A phenylalanine on one of the target's helices stood out at this site, with side chains from the binder's second and third helices gathered around its ring. The target was a DUF985 domain-containing protein from Corallococcus, and the binder a 63-residue minibinder. Every structure and outcome here was computed, and nothing was measured in an experiment.

The target sequence, possibly a single domain of the protein: MVEELVRRLDLKPHPEGGYYRETYRAAFQVQTLRGRRSAGTAIYYLLQRGEFSAWHRVVGADELWLFHDGEPMALHLVHEDGRLESPVLGRDVTQGHQPQVLVPAGVLQAAEPLGAYTLVGCTVSPGFEFADFELPEAEAMVARHPAHEALLRRFAKAGPR

The starting binder: MSEEELLSEALRRIREHYGLPSEEEAERELNALAHASPLAGRAGPSGSLRAYLEFLIRRYPRR

Predicted structure:
Amino acid sequence: MVEELVRRLDLKPHPEGGYYRETYRAAFQVQTLRGRRSAGTAIYYLLQRGEFSAWHRVVGADELWLFHDGEPMALHLVHEDGRLESPVLGRDVTQGHQPQVLVPAGVLQAAEPLGAYTLVGCTVSPGFEFADFELPEAEAMVARHPAHEALLRRFAKAGPR
Amino acid sequence: MSEEELLSEALRRIREHYGLPSEEEAERELNALAHASPLAGRAGPSGSLRAYLEFLIRRYPRR
Repeated sequence: MVEELVRRLDLKPHPEGGYYRETYRAAFQVQTLRGRRSAGTAIYYLLQRGEFSAWHRVVGADELWLFHDGEPMALHLVHEDGRLESPVLGRDVTQGHQPQVLVPAGVLQAAEPLGAYTLVGCTVSPGFEFADFELPEAEAMVARHPAHEALLRRFAKAGPR
Repeated sequence: MSEEELLSEALRRIREHYGLPSEEEAERELNALAHASPLAGRAGPSGSLRAYLEFLIRRYPRR
């Protein structure tokens, strides 16, 4: 099942686990406060049970997570003011799942599949550049948001398996 | 190595690993890797771009 998706969508293994592929990078560029950027980018992103997207943030650009296939995915957002949101990305709106979730620029995010796997699209506008990626240390995040310590530590790092 | 030197080395290793025809395509691949990251978390104290570049260099050995 995952093997079929990887083959059919031409997904690449990520060195940290899961699978990905960039599917879109706009040829049109825009000037931003952080320099020139593509107008937008998108990837496929596939996580399996036991994998997660560790806490990180994208500076200067908004990200949309778009559900595509598999089981639902838990997202956790810690806003700059400390407010926590934990939407469930999924197909079934009657269960309160959201087929797409916005992560505003600068918001800490983490994610994990709630079942065997989840396939998503992730778009970033303006387009994602490596320089926009921030991966804060657990202690720094806990110092800023002590009320969320357990959740912050849960997805802050994973050891070798 | 400086962060600039680490970035250059990571791009070269990515380019070689995927057989990419240009540095521009290697930069696109690095951007996609980072966008899809972090998966399975990162062990250790570093949450910096430097640490991530060092990780990539180790995972894509030179030919």

That ring, the target's Phe130, met the binder's Leu30, Ala34, Leu49, Tyr52 and Leu53. The binder's second helix also lay against the target's strands, and the loop after it ran past the target's Glu16. Each variant was built on the running best and compared with it.

The first variant, F55Y, added a hydroxyl to a ring in the binder's third helix that rested on the target's Pro15 and Glu16. The predicted effect was negative. Tyrosine hydrogen-bonded to the backbone of Pro15 but stopped packing against it, and binder Ser37 lost its hydrogen bond to Glu16. Nonpolar contact with the proline may have been worth more than the new bond.

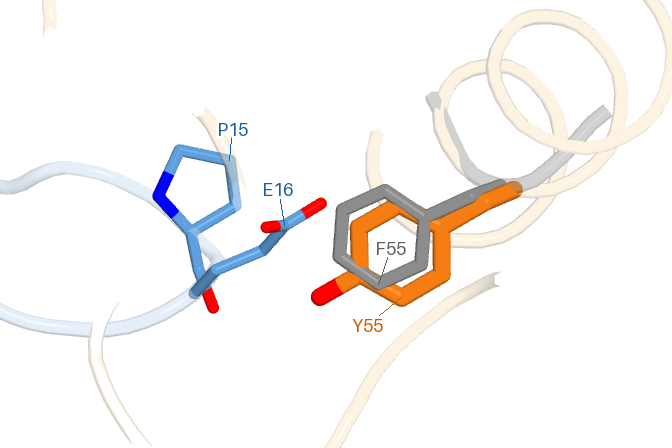
F55Y beside target Pro15 and Glu16, with the old side chain gray, the new one orange and target residues blue. Each close-up shows one of several predicted models, with close polar atoms joined by dashes; only those that persist from model to model count as bonds in the text.

Next came A32K, R42H and Y60W. In the binder, Ala32 sat against target Tyr20, Arg42 lay along target Glu16, and Tyr60 grazed target Pro15. Together they had a negative predicted effect. The binder could not be placed reliably, so no contacts were available to explain it.

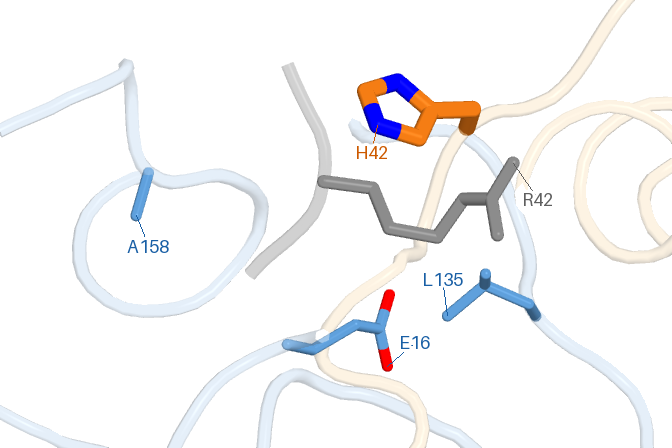
R42H, laid onto the earlier design's pose, with target Glu16, Leu135 and Ala158.

Another variant combined E16R, S37A and L39I. The binder's own Glu16 had no lasting contact, its Ser37 hydrogen-bonded to target Glu16, and its Leu39 lay among target His14, Glu16, Gly17, Tyr45 and Leu47. The predicted effect was neutral, and the starting design stayed. Ala37 now touched target Phe133, while Ile39 moved to target Phe52, Ala54 and Lys157, pairing its backbone with that of Phe52. The loop seemed to have traded one arrangement for a comparable one.

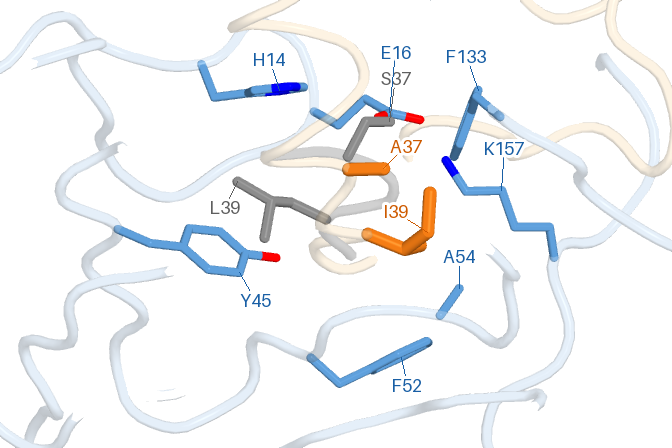
L39I and S37A among target His14, Glu16, Tyr45, Phe52, Ala54, Phe133 and Lys157.

L39S put a small polar residue in place of that same loop leucine, wedged beside target Glu16 and Tyr45. Its predicted effect was positive, and it became the running best. Ser39 lay against target Phe52 and paired backbones with it. Binder Ser37 exchanged its bond to target Glu16 for a backbone pairing with target Ala54, and binder Ala36 switched its backbone bond from target Tyr45 to His14. Removing the bulky side chain probably let the loop settle differently.

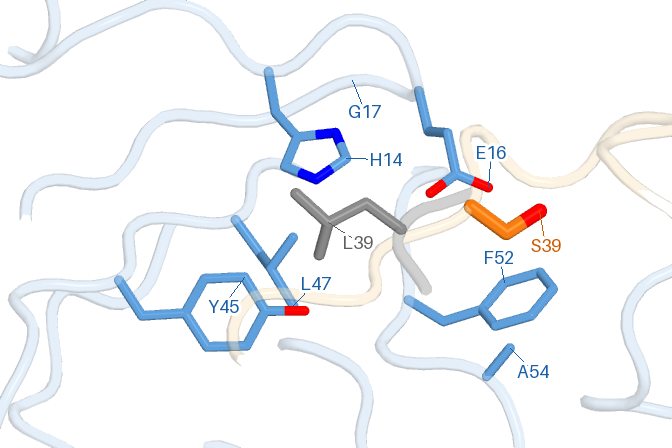
L39S with target His14, Glu16, Tyr45, Leu47, Phe52 and Ala54.

S48G removed a side chain just before the binder's third helix, where serine brushed target Leu135. This was neutral in the predictions and was not kept. Glycine only skimmed target Leu135 and Glu137, and added packing elsewhere, including binder Pro38 against target Leu47, brought no clear benefit.

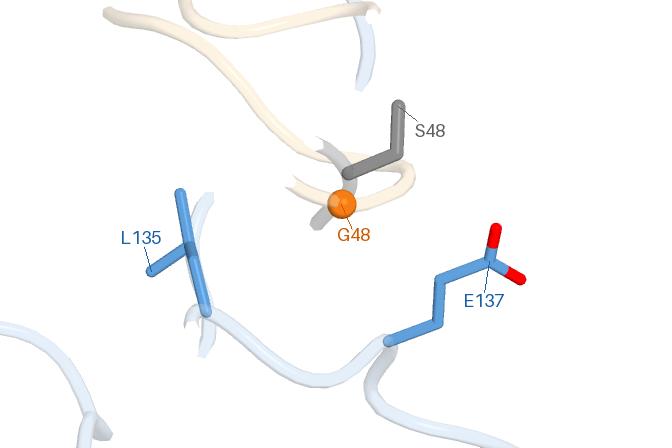
S48G near target Leu135 and Glu137.

S39E placed an acid where the binder's serine paired with target Phe52. The predicted effect came out negative. The backbone bond survived, but the carboxylate sat close to target Glu16, suggesting repulsion between like charges.

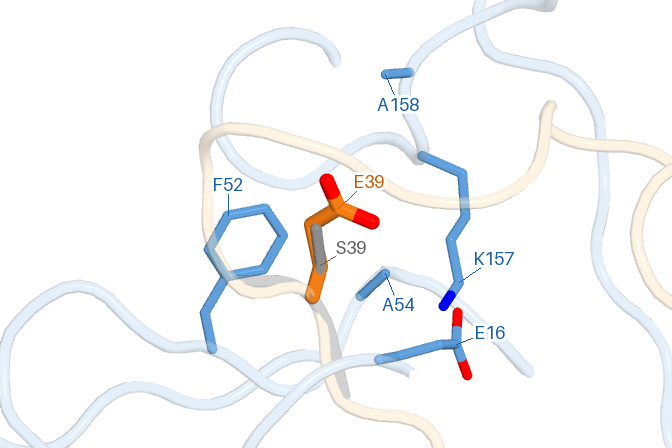
S39E with target Glu16, Phe52, Ala54, Lys157 and Ala158.

H35T, G41Y and P45V came together. His35, ending the binder's second helix, nestled among target Ile43, Cys122, Val124 and Phe128 and hydrogen-bonded to target Glu63. In the binder's loop, Gly41 had no regular partner and Pro45 touched target Glu16 and Lys157. The predicted effect was strongly negative. Thr35 reached only Ile43 and Phe128, Tyr41 hardly met the target, and Val45 kept Lys157 while bonding to the backbone of target Gly159. Threonine was probably too short to fill the pocket or reach Glu63, although that change was never tested alone.

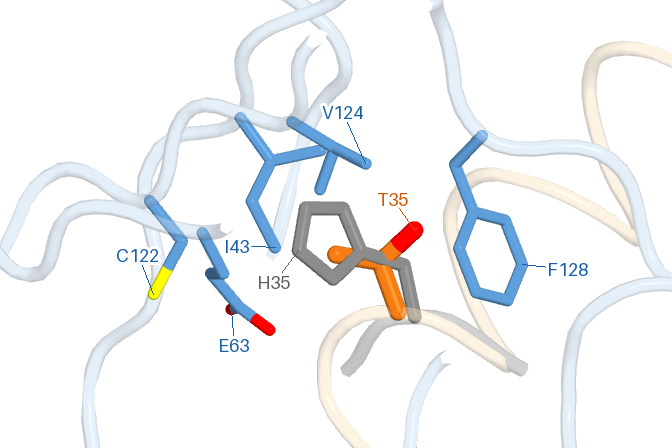
H35T among target Ile43, Glu63, Cys122, Val124 and Phe128.

L49R, Y52F and F55A all altered the binder's third helix. Leu49 had covered target Phe130 and Phe133, Tyr52 had touched Phe130, and Phe55 had rested on target Pro15 and Glu16. A large negative effect was predicted, and no dependable arrangement of the complex emerged. Stripping the ring from position 55 was one plausible cause, but the other changes could have contributed.

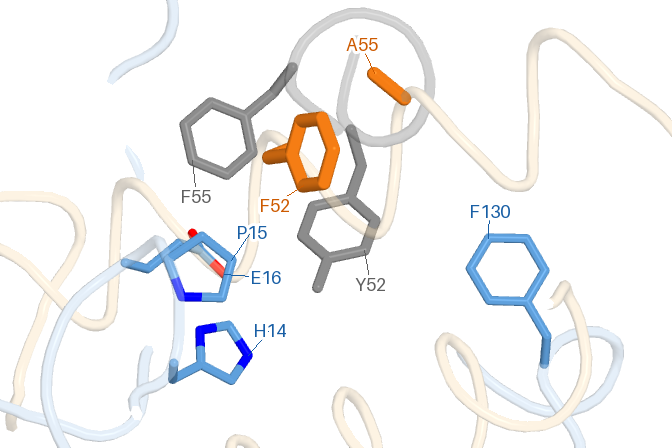
Y52F and F55A, laid onto the earlier design's pose, with target His14, Pro15, Glu16 and Phe130.

S39K gave a positive charge to the loop position beside target Phe52. The predicted effect was negative. Lysine kept the backbone bond but lost the packing against Phe52, and binder Ser37 let go of target Ala54 and Phe133. Since both charges fared worse than serine, side-chain length may have mattered more than sign.

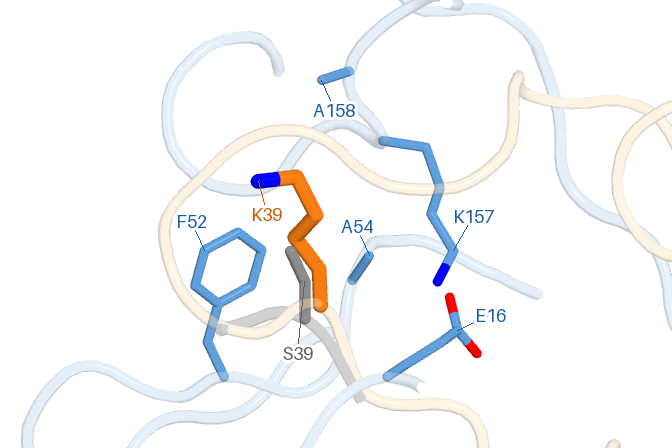
S39K with target Glu16, Phe52, Ala54, Lys157 and Ala158.

The next variant carried N31S, A32K and S39T. Binder Asn31 had touched target Phe128 and Glu129 and hydrogen-bonded to the backbone of Phe130, while binder Ala32 and Ser39 met target Tyr20 and Phe52, respectively. The effect on predicted binding was sharply negative, and the binder's position was too uncertain to read contacts from. This repeated what happened in the earlier variant containing A32K, hinting that lysine fitted poorly against Tyr20 without isolating it as the cause.

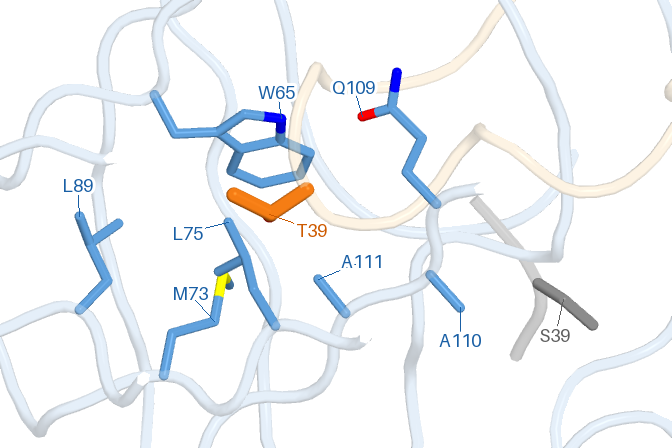
S39T, laid onto the earlier design's pose, with target residues including Trp65, Met73, Leu75 and Leu89.

L7K, L49E and R59K followed. Binder Leu7 had no consistent contact, Leu49 lay across target Phe130 and Phe133, and Arg59 leaned on target Pro15. Their combined predicted effect was neutral, leaving the running best in place. Glu49 still touched Phe130, though not Phe133, and Lys59 still met Pro15. The carbon stems of these charged residues may have supplied much of the original packing.

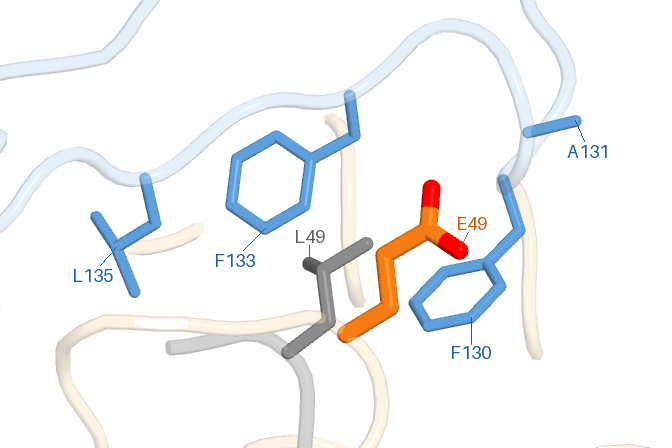
L49E with target Phe130, Ala131, Phe133 and Leu135.

L33I, S37P and P38A spanned the binder's second helix and loop. Leu33 had contacted target His14, Pro15 and Tyr20; Ser37 had met target Ala54 and Phe133; and Pro38 had lain against target His14, Glu16, Gly17 and Tyr45. The prediction was again neutral, and the changes were dropped. Ile33 reproduced leucine's contacts. Pro37 added backbone bonds to target Tyr45 and Ser53 and reached target His56, whereas Ala38 packed only against Glu16. Gains and losses may have cancelled.

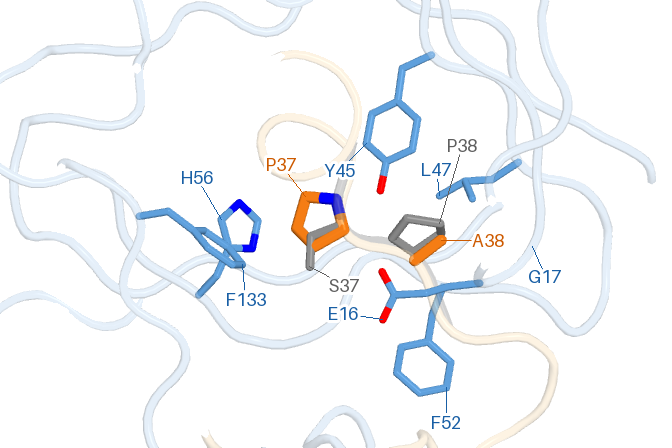
P38A and S37P among target Glu16, Gly17, Tyr45, Leu47, Phe52, His56 and Phe133.

S48A took the hydroxyl off the binder serine at the edge of target Leu135. Its predicted effect proved negative. Alanine made closer contact with Leu135, but binder Ser37 and Ala40 lost their backbone bonds to target Ala54 and Glu16, and binder Asn31 left target Phe128. A local hydrophobic gain apparently came at the expense of the loop's fit.

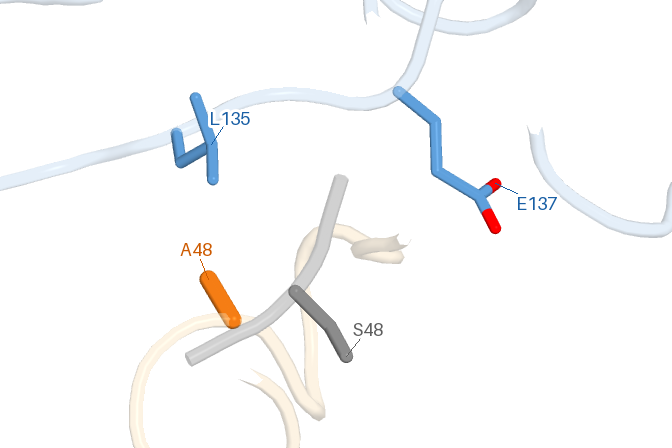
S48A near target Leu135 and Glu137.

Then came G44F, F55L and R59K. Binder Gly44 had paired backbones with target Ala158, Phe55 had covered target Pro15 and Glu16, and Arg59 had also touched Pro15. The set had a negative predicted effect. Phe44 made only glancing contacts without the backbone bond, Leu55 no longer reached Pro15, and Lys59 still did. Losing either glycine's flexibility or the ring over the proline could have been responsible.

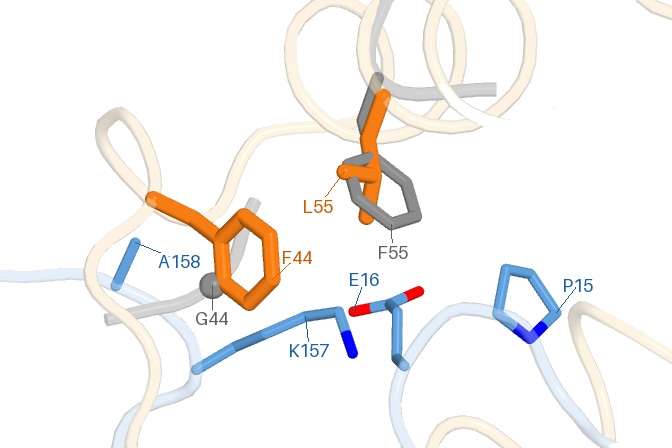
G44F and F55L with target Pro15, Glu16, Lys157 and Ala158.

L56E replaced a leucine in the binder's third helix that only just reached target Pro15. The predicted effect was heavily negative, with no trustworthy placement of the binder. So faint a contact could not explain the result. The leucine may instead have helped hold the binder's helices together, a role poorly suited to a charge.

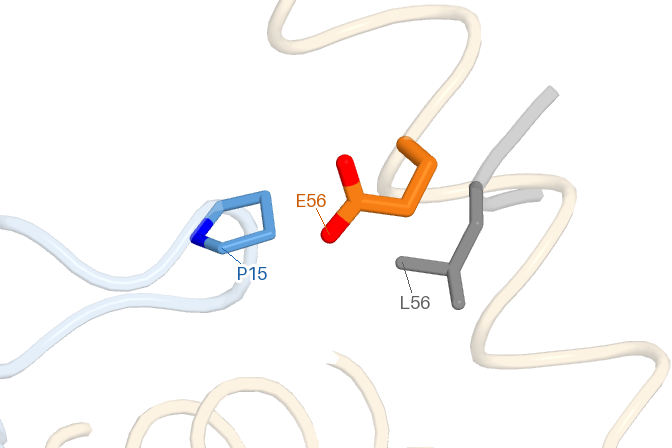
L56E, laid onto the earlier design's pose, beside target Pro15.

S48G, L49K and Y52F clustered around the start of the third helix. Binder Ser48 had brushed target Leu135, Leu49 had covered target Phe130 and Phe133, and Tyr52 had touched Phe130. Here the predicted effect was positive, and all three joined L39S in the running best. Gly48 paired backbones with Leu135. Lys49 lay along both rings and hydrogen-bonded to those residues' backbones, while the binder's Phe52 touched target Glu16 as well as Phe130. Lysine's nonpolar stem and amine tip seemed well matched to rings flanked by carbonyls. Still, S48G alone had been neutral and the others were never isolated, so the credit belonged to the combination.

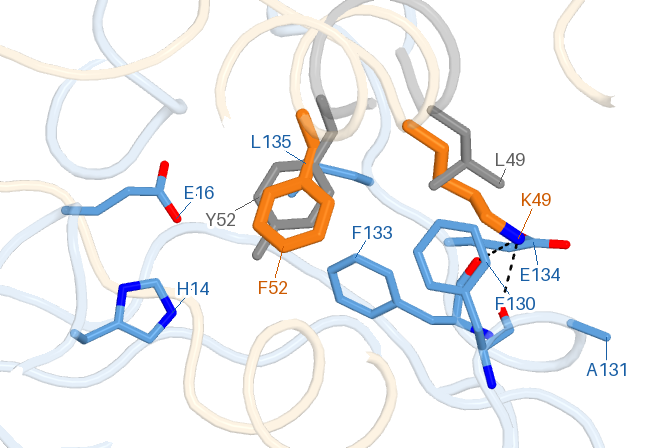
L49K and Y52F with target His14, Glu16, Phe130, Phe133 and Leu135.

Y18F, L33I and S37Q were made on that design. Binder Tyr18 had grazed target Pro13 and Tyr20, Leu33 had met target His14, Pro15 and Tyr20, and Ser37 now touched target Phe133 and hydrogen-bonded to target Lys157. A positive effect was predicted, and the changes were kept. Phe18 stayed peripheral and Ile33 retained leucine's partners. Gln37 kept serine's contacts, reached target His56 and made backbone bonds to target Tyr45 and Ala54, while binder Gly44 and Pro45 bonded to the backbone of target Gly159. A better-seated loop was the likely reason, though no single change could claim it.

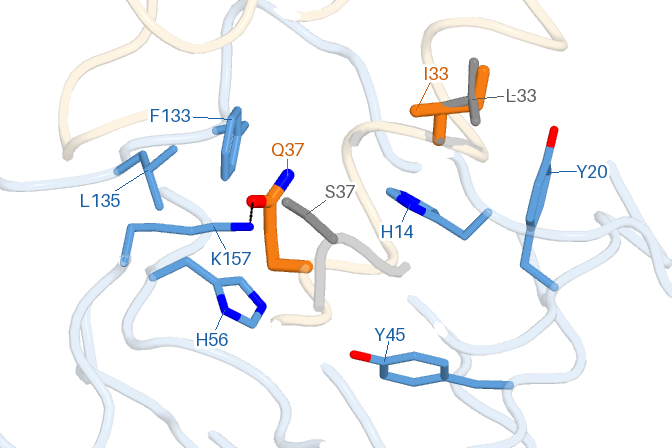
S37Q and L33I among target His14, Tyr20, Tyr45, His56, Phe133 and Lys157.

That variant was the overall best, carrying Y18F, L33I, S37Q, L39S, S48G, L49K and Y52F. Relative to the start, the predicted effect was strongly positive, and the interface was modelled with confidence.

Its sequence: MSEEELLSEALRRIREHFGLPSEEEAERELNAIAHAQPSAGRAGPSGGKRAFLEFLIRRYPRR

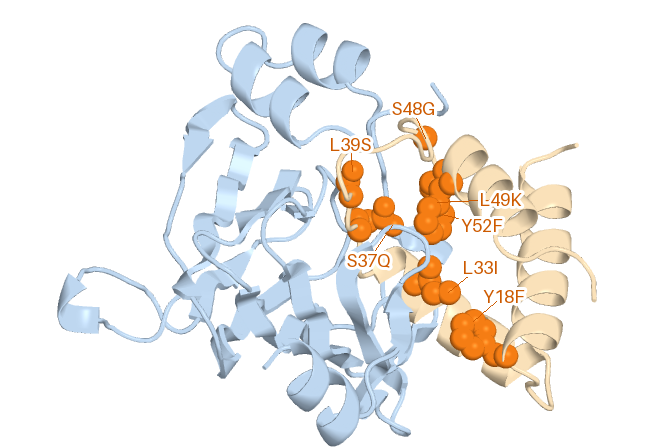
The whole final complex, with the target pale blue, the binder pale orange and side chains that differ from the start as orange spheres.

The predictions favored a binder that surrounded target Phe130 with nonpolar surface, supplied by Leu30, Ala34, Phe52 and Leu53, with Lys49 adding both packing and hydrogen bonds. On the binder's second helix, they favored keeping a histidine at 35 to reach target Glu63, leucine or isoleucine at 33, and probably a small residue at 32. Binder Arg28 and Glu29 formed salt bridges with target Glu22 and Lys12, though neither was varied.

In the binder's loop, the favored pattern was backbone hydrogen bonding, with a small serine at 39 and, as parts of combinations, glutamine at 37 and glycine at 48. Near target Pro15, the best design kept phenylalanine at 55 and leucine at 56. The predictions argued against long charged residues at binder position 39, alanine at 48, tyrosine at 55 and especially glutamate at 56, and, less directly, against lysine at 32 or shrinking the side chains at 35 and 55.